# Fitting a minibinder to tRNA-splicing endonuclease

The surface of tRNA-splicing endonuclease considered here combines the edge of a β-sheet, an adjoining helix with aromatic side chains, and loops rich in charged residues. Its partner is an 80-residue minibinder. All structures and binding outcomes below come from computation, not measurement.

Target: MLGYLVGNKVVIRDEKEASKLYNKGKYGTLEENKLTLSLVEALYLVERKKLKVFKGEEELDYDTLLKLAAELEPRFWVRFCVYRDIRKRGYITKTALKYGADFRVYDRGDVPGKDHAKWVLFAVNENDIFDWKRFAAMNRVAHSVRKSLLIGVVDDEGDVTYYEVRWKRP

Starting binder: SKRRRRFLKLLRFLINILKQYQQDDGDDYFDPSNIEITIIDRRRDSDEIKEIKEAFEEIIEEAEKKGFKIDFSFRIEEEQ

In silico complex, binder last:
């Protein structure tokens, strides 16, 4: 399956490949029969050997795409570690930049378009300075969209521990 | 070991959140007095789970001193 790096996105131009990838895993955004992948999605699919990414005529391998993505997006490695981990756990996961979060996550068996995402997900490094204001802001994001908050904490080995946070009214 | 170090960092992350509590910036729709936290992690043996629960009891006590309540739970989840 072939994708092309355009700005900070990867585009799958073949309509059959775009539809197949979208329907099987709900990757990316399908518009006018073209599929646009985020860089975390593209790198994940390259790592799983399901996608080849090109810049012009040059194929970008995993390491090259990772380096380019890290230059294009802040906190890319931390976000990718969390994306990869949550996907490997069987959760459909989409970007949530319009919510001010790293991702939105669907429960196992739930499908975008038919079901609502259950969580907003923030990716943080275990060594990040993390204060109450940042924590409260994350909770306000989750509350504003009526979802639970999920925080994925990445350690120095790239492993992720999740904290699910729910705000309860007295 | 790496497991002990990771466990200590997990505690530090939660304790840091509680220690950094300040009155929010005038937005009262978020009330921290009732927060439920679930740790989602891989399978651990019964001794590790007991240690984690005991550490969480300490965190809950510290949170109560600061005027809010945290409900703790733990869910084991493996990769598929």
């Amino acid at each position: 399956m072939l994708g092309y790096l355009v700005g900070n996105k990867v585009v799958i131009r073949d309509e059959k490949e775009a539809s197949k990838l979208y329907n099987k895993g709900k990757y990316g955004t399908l518009e006018e029969n073209k599929l646009t992948l985020s860089l975390v999605e593209a790198l994940y699919l390259v790592e799983r050997k399901k996608l080849k990414v090109f810049k012009g005529e040059e194929e970008l391998d995993y390491d090259t795409l990772l380096k380019l993505a890290a230059e294009l997006e802040p906190r890319f490695w931390v976000r990718f570690c969390v994306y990869r981990d949550i996907r490997k756990r069987g959760y459909i996961t989409k970007t949530a930049l319009k919510y001010g979060a790293d991702f939105r996550v669907y429960d196992r068996g739930d499908v975008p378009g038919k079901d609502h995402a259950k969580w907003v997900l923030f990716a943080v490094n275990e060594n990040d300075i993390f204060d109450w204001k940042r924590f409260a802001a994350m909770n306000r994001v989750a509350h504003s969209v009526r979802k639970s908050l999920l925080i994925g904490v990445v350690d120095d080995e790239g492993d992720v521990t999740y904290y699910e946070v729910r705000w309860k009214r007295p | 070991s790496k497991r002990r170090r990771r466990f200590l960092k997990l505690l530090r992350f939660l304790i840091n959140i509680l220690k950094q509590y300040q009155q929010d910036d005038g937005d009262d729709y978020f009330d921290p007095s009732n927060i439920e936290i679930t740790i989602i992690d891989r399978r651990r043996d019964s001794d590790e789970i007991k240690e984690i629960k005991e550490a969480f009891e300490e965190i809950i006590e510290e949170a109560e001193k600061k005027g809010f309540k945290i409900d703790f739970s733990f869910r084991i989840e493996e990769e598929q």

Each variant is made from the template, the best design so far, and compared with it. Residues numbered up to 80 are the binder's; every target residue mentioned has a higher number.

## 1. T38V

T38 lies in the first strand of the starting binder, which has no reliable placement on the target. Relative to this template, T38V is likely neutral for binding. Replacing a hydroxyl with a methyl group leaves the placement unresolved, and the mutation is dropped.

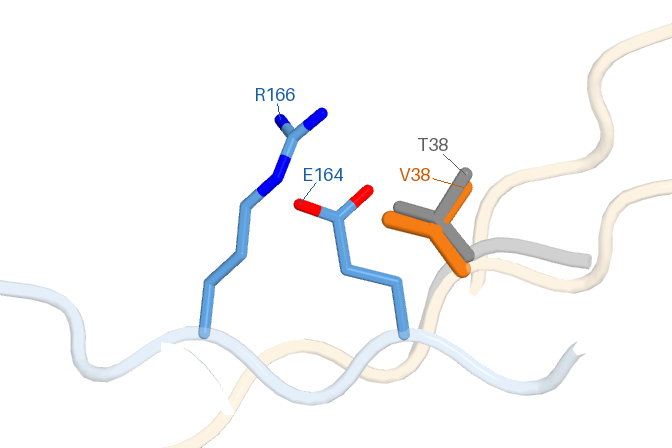
T38V near target E164 and R166, with the old side chain gray, the new one orange and target residues blue. Dashes in these pictures mark polar contacts in a single prediction; the description keeps to bonds found in a majority of the models.

## 2. I17V+Y29P

I17 sits in the first helix and Y29 in a loop, both without assignable contacts. In this model, the pair appears to leave binding no better or worse. V17 meets target F130, W132 and F135, and P29 grazes W167, but these contacts bring no clear advantage. The template stands.

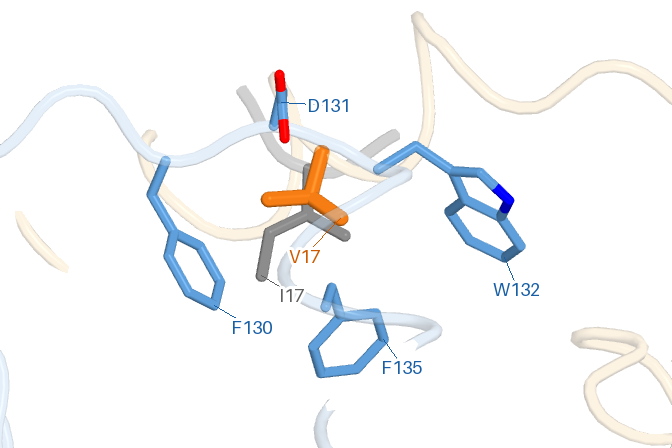
I17V with target F130, D131, W132 and F135.

## 3. Q20S

This mutation shortens a polar helix residue whose partners are likewise uncertain. The variant is predicted to be a stronger binder than the template. S20 rests against target D131 and hydrogen-bonds to the backbone of W132. Its short side chain may allow a close approach that anchors the helix. Q20S is carried forward.

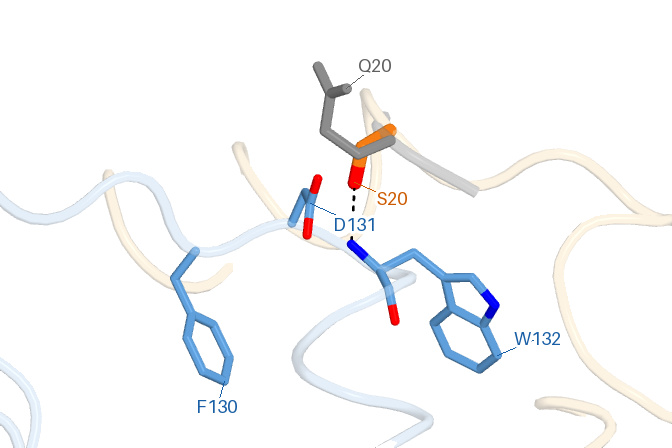
Q20S with target F130, D131 and W132.

## 4. E79N

E79, near the binder's C terminus, only brushes target K88. Against the template, E79N likely ties on binding. N79 finds no lasting partner, suggesting that the old contact mattered little. E79 stays.

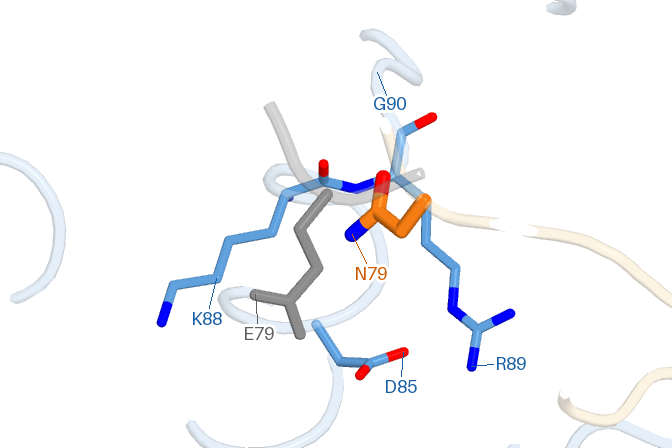
E79N with target D85, K88, R89 and G90.

## 5. L10K+T38V+R42F

In the helix, L10 touches target T161. In the first strand, T38 pairs with the backbone of E164, while R42 forms a salt bridge with D85 but lies near the similarly charged R89. By the model's reckoning, the variant is a stronger binder than the template.

K10 lies against V153, forms a salt bridge with D155 and hydrogen-bonds to T161 and, through backbone, Y163. V38 keeps the strand pairing and touches R166. F42 settles against R89 and Y162, plausibly replacing repulsion with packing. Their shares cannot be separated, and all three enter the template.

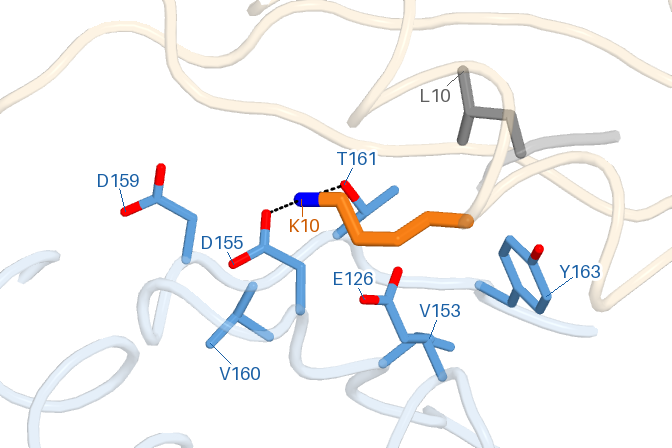
L10K with target V153, D155, T161 and Y163.

## 6. R6K+I17V+I39A

Helix residue R6 forms salt bridges with target D155 and D159, I17 meets the aromatic cluster of F130, W132 and F135, and strand residue I39 touches Y163. Relative to the template, the combination is likely very detrimental to binding. Those partners persist, and K6 adds a bridge to E157, so the contacts offer little explanation. The smaller V17 and A39 may fill space less well. None is kept.

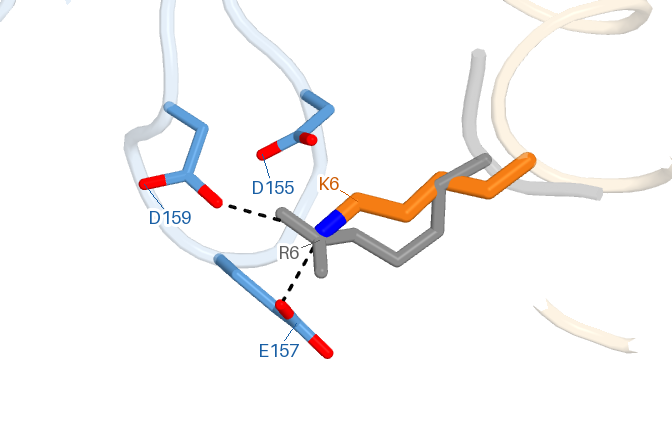
R6K with target D155, E157 and D159.

## 7. K69D

K69 is a loop residue with no persistent target contact. In this model, reversing its charge appears to leave the binder worse at binding. D69 just reaches target K168, which does not explain the loss. K69 stays.

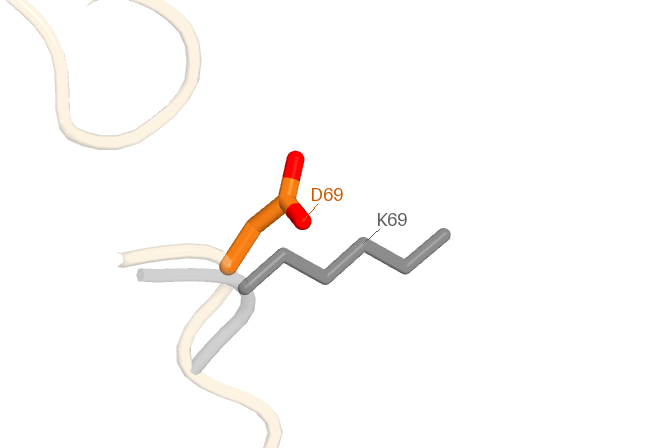
K69D, with no target residue close enough to draw.

## 8. I17V+I35F

I17 occupies the aromatic cluster, and I35, in the first strand, touches target F135 and V165. Set against the template, this variant is predicted to be a much weaker binder. V17 keeps its partners. F35 reaches W132, N139 and W167 but leaves F135, as do binder F30 and I37. The ring may disturb neighboring packing, though I17V could contribute. Both are discarded.

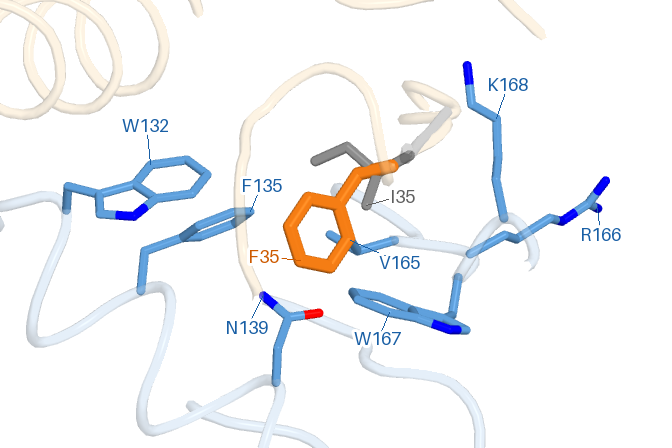
I35F with target W132, F135, N139, V165 and W167.

## 9. E36V

E36, in the first strand, pairs backbone to backbone with target R166. Against the template, E36V likely loses heavily on binding. V36 preserves the pairing and touches K168, but distant K10 loses packing against V153 and D155. The glutamate may complement the positive R166 and K168 even without a steady salt bridge, and it is retained.

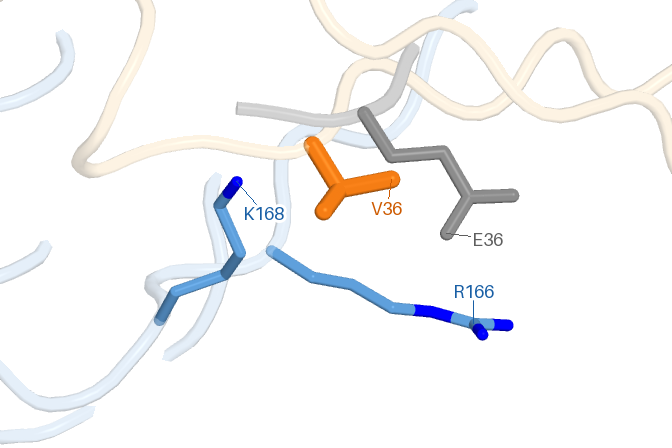
E36V with target R166 and K168.

## 10. R6K+F13K+I17V

Along the helix, R6 engages the target's acidic patch and I17 its aromatic cluster, while F13 contacts V124, E126, F130, V153 and Y163. By the model's reckoning, the variant binds far more weakly than the template. It no longer docks reliably and is set aside. Placing a charge in the largely nonpolar site of F13 is a plausible cause, though not an isolated one.

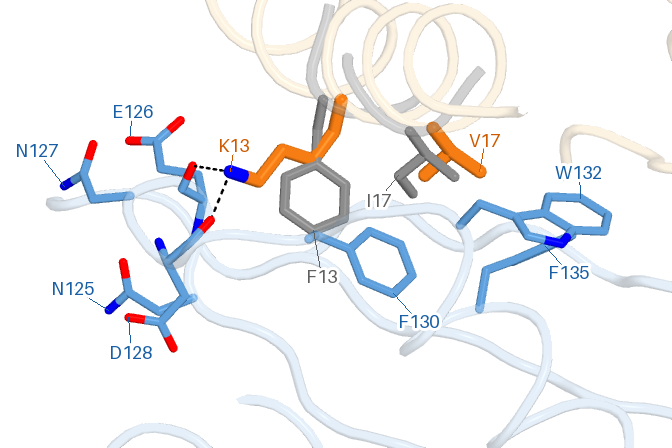
F13K and I17V with target E126, F130, W132 and F135.

## 11. R3Y+N34H

Helix residue R3 forms a salt bridge with target D159; loop residue N34 touches W167 and pairs with the backbone of K168. Together the mutations are likely strongly detrimental to binding. H34 keeps both contacts and adds P170, but Y3 has no stable partner and binder K9 loses its bridge to E126. Reduced charge pairing may be responsible. The template is unchanged.

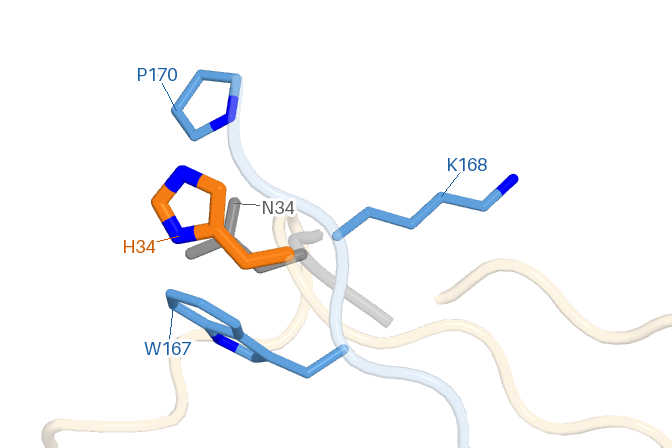
N34H with target W167, K168 and P170.

## 12. Q22L+I35Y+D71K

Loop residue Q22 has no regular partner, I35 touches target F135 and V165, and D71, in the second strand, forms a salt bridge with K168. In this model, the set appears to leave binding much worse. L22 remains unengaged, Y35 trades F135 for W167, and K71 loses the bridge. Either the added bulk or the charge reversal could be costly. None is adopted.

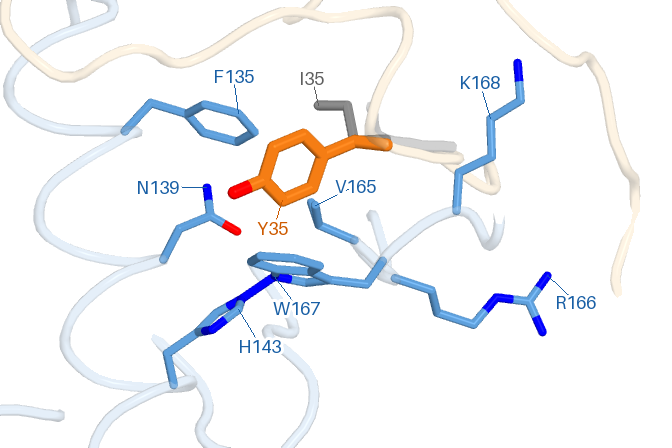
I35Y with target F135, V165 and W167.

## 13. L11F+I17M+E77I

In the helix, L11 skims target Y163 and I17 meets the aromatic cluster; E77, in the second strand, grazes Y91 and R108. The variant is expected to be a far weaker binder than the template. F11 makes only glancing contact, M17 keeps the cluster, and I77 gains Y91 and a backbone hydrogen bond to R89. However, binder R6 loses both salt bridges, perhaps because the helix shifts. The template stands.

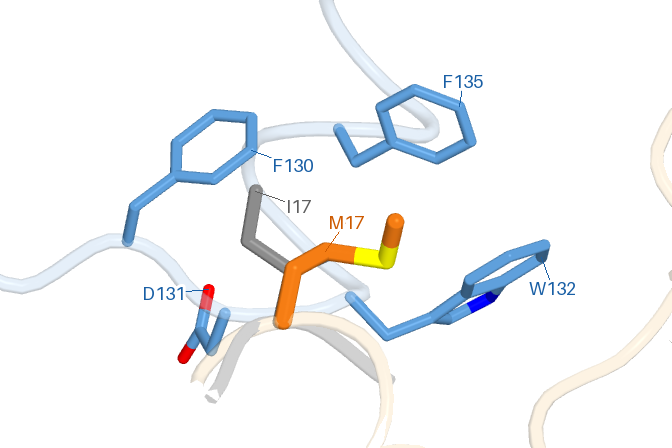
I17M with target F130, D131, W132 and F135.

## 14. K10R

K10 lies against target V153, D155 and T161, pairing its charge with D155. Against the template, K10R likely loses by a wide margin. R10 keeps the hydrogen bonds to T161 and Y163 but gives up V153 and D155. Positive charge alone seems insufficient: the broad guanidinium group may not fit where lysine does. K10 stays.

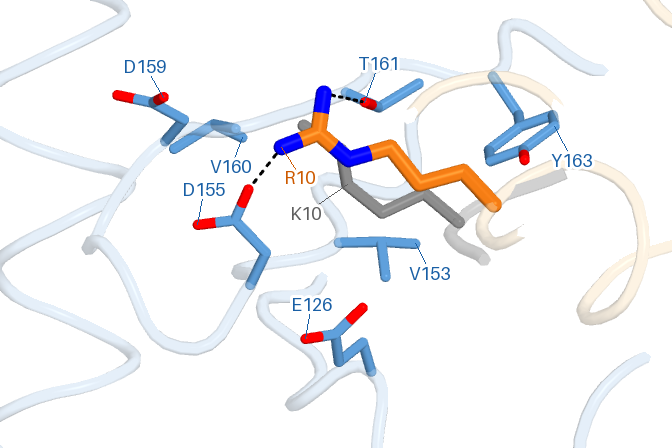
K10R with target V153, D155, T161 and Y163.

## 15. R6H+I37Y+D41T

R6 bridges to target D155 and D159. In the first strand, I37 touches F135 and Y163, and D41 hydrogen-bonds to T161. By the model's reckoning, the variant is a weaker binder than the template. Y37 and T41 pair with the backbones of R166 and Y162, but Y37 leaves the aromatic residues and H6 merely brushes D155. The lost packing and salt bridges may outweigh the gains, and the set is dropped.

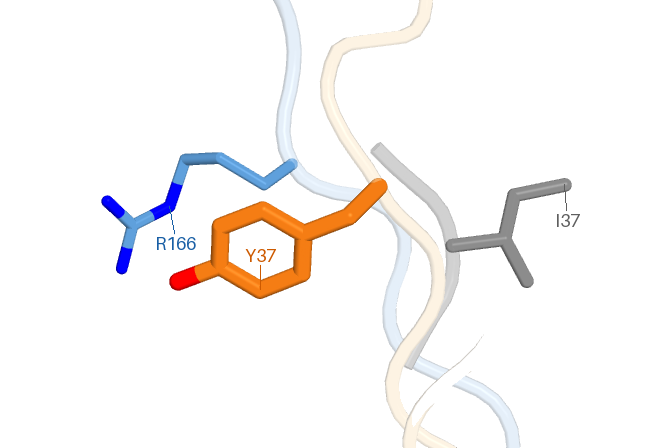
I37Y with target R166, the old binder overlaid on the new pose.

## 16. R6A+K10R+P32H

R6 and K10 both engage the acidic patch, while loop residue P32 rests on target W132. Relative to the template, these mutations are likely highly detrimental to binding. H32 keeps W132, but A6 disengages and R10 again misses D155. As K10R alone suggests, loosening this charged contact is a probable cause. None is kept.

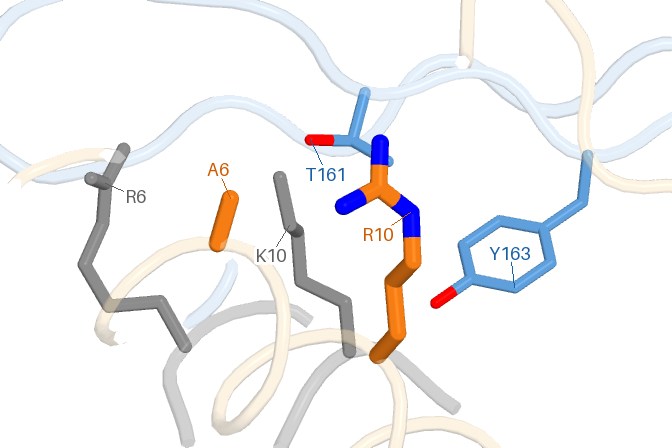
K10R and R6A with target T161 and Y163, the old binder overlaid on the new pose.

## 17. D31N+D41Y

Loop residue D31 lightly touches target W132, and strand residue D41 hydrogen-bonds to T161. In this model, the pair appears to leave the binder better at binding. N31 still only grazes W132, Y41 has no steady partner, and binder I35 gains contact with W167. These changes explain little, although shedding two negative charges might suit the target's acidic stretches. Both mutations are carried forward.

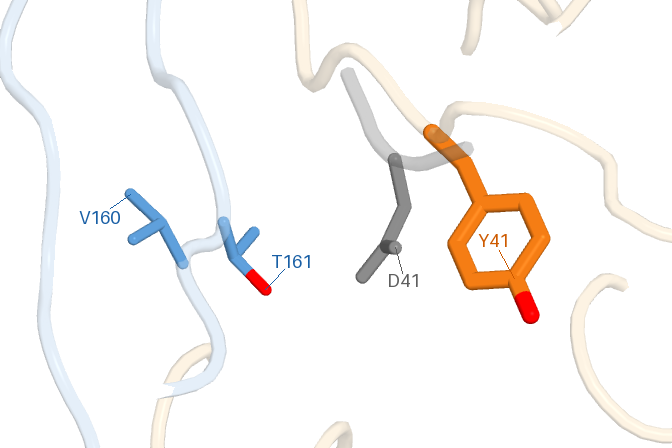
D41Y with target V160 and T161.

## What the predictions favor

The best design is variant 17, carrying L10K+Q20S+D31N+T38V+D41Y+R42F. It has a confidently modelled interface and is predicted to bind far better than the starting binder.

Final binder: SKRRRRFLKKLRFLINILKSYQQDDGDDYFNPSNIEIVIIYFRRDSDEIKEIKEAFEEIIEEAEKKGFKIDFSFRIEEEQ

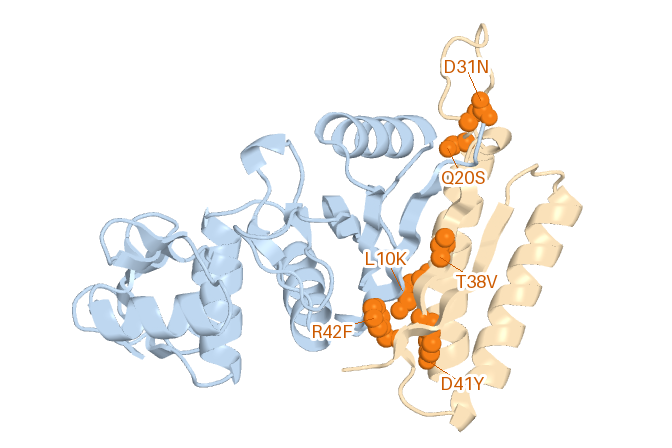
The whole final complex, with the target pale blue, the binder pale orange and side chains that differ from the start as orange spheres.

The predictions favor a binder that extends the target's sheet, with the backbones of positions 34, 36, 38 and 40 paired to target K168, R166, E164 and Y162. Alongside, nonpolar binder residues F13, I17, F30, I35 and I37 cover the surface formed by F130, W132, F135, Y163, V165 and W167. A small polar serine suits position 20, and F42, though never tested alone, fits against R89, Y91 and Y162.

They also favor complementary charges: binder R6, K9 and K10 facing target E126, D155 and D159, and binder E36 and D71 near R166 and K168. Single mutations argue against arginine at 10, valine at 36 and aspartate at 69. Combined mutations suggest, less firmly, avoiding a charge at 13, aromatic rings at 35 and 37, smaller side chains at 17 and 39, and the loss of salt bridges along the helix.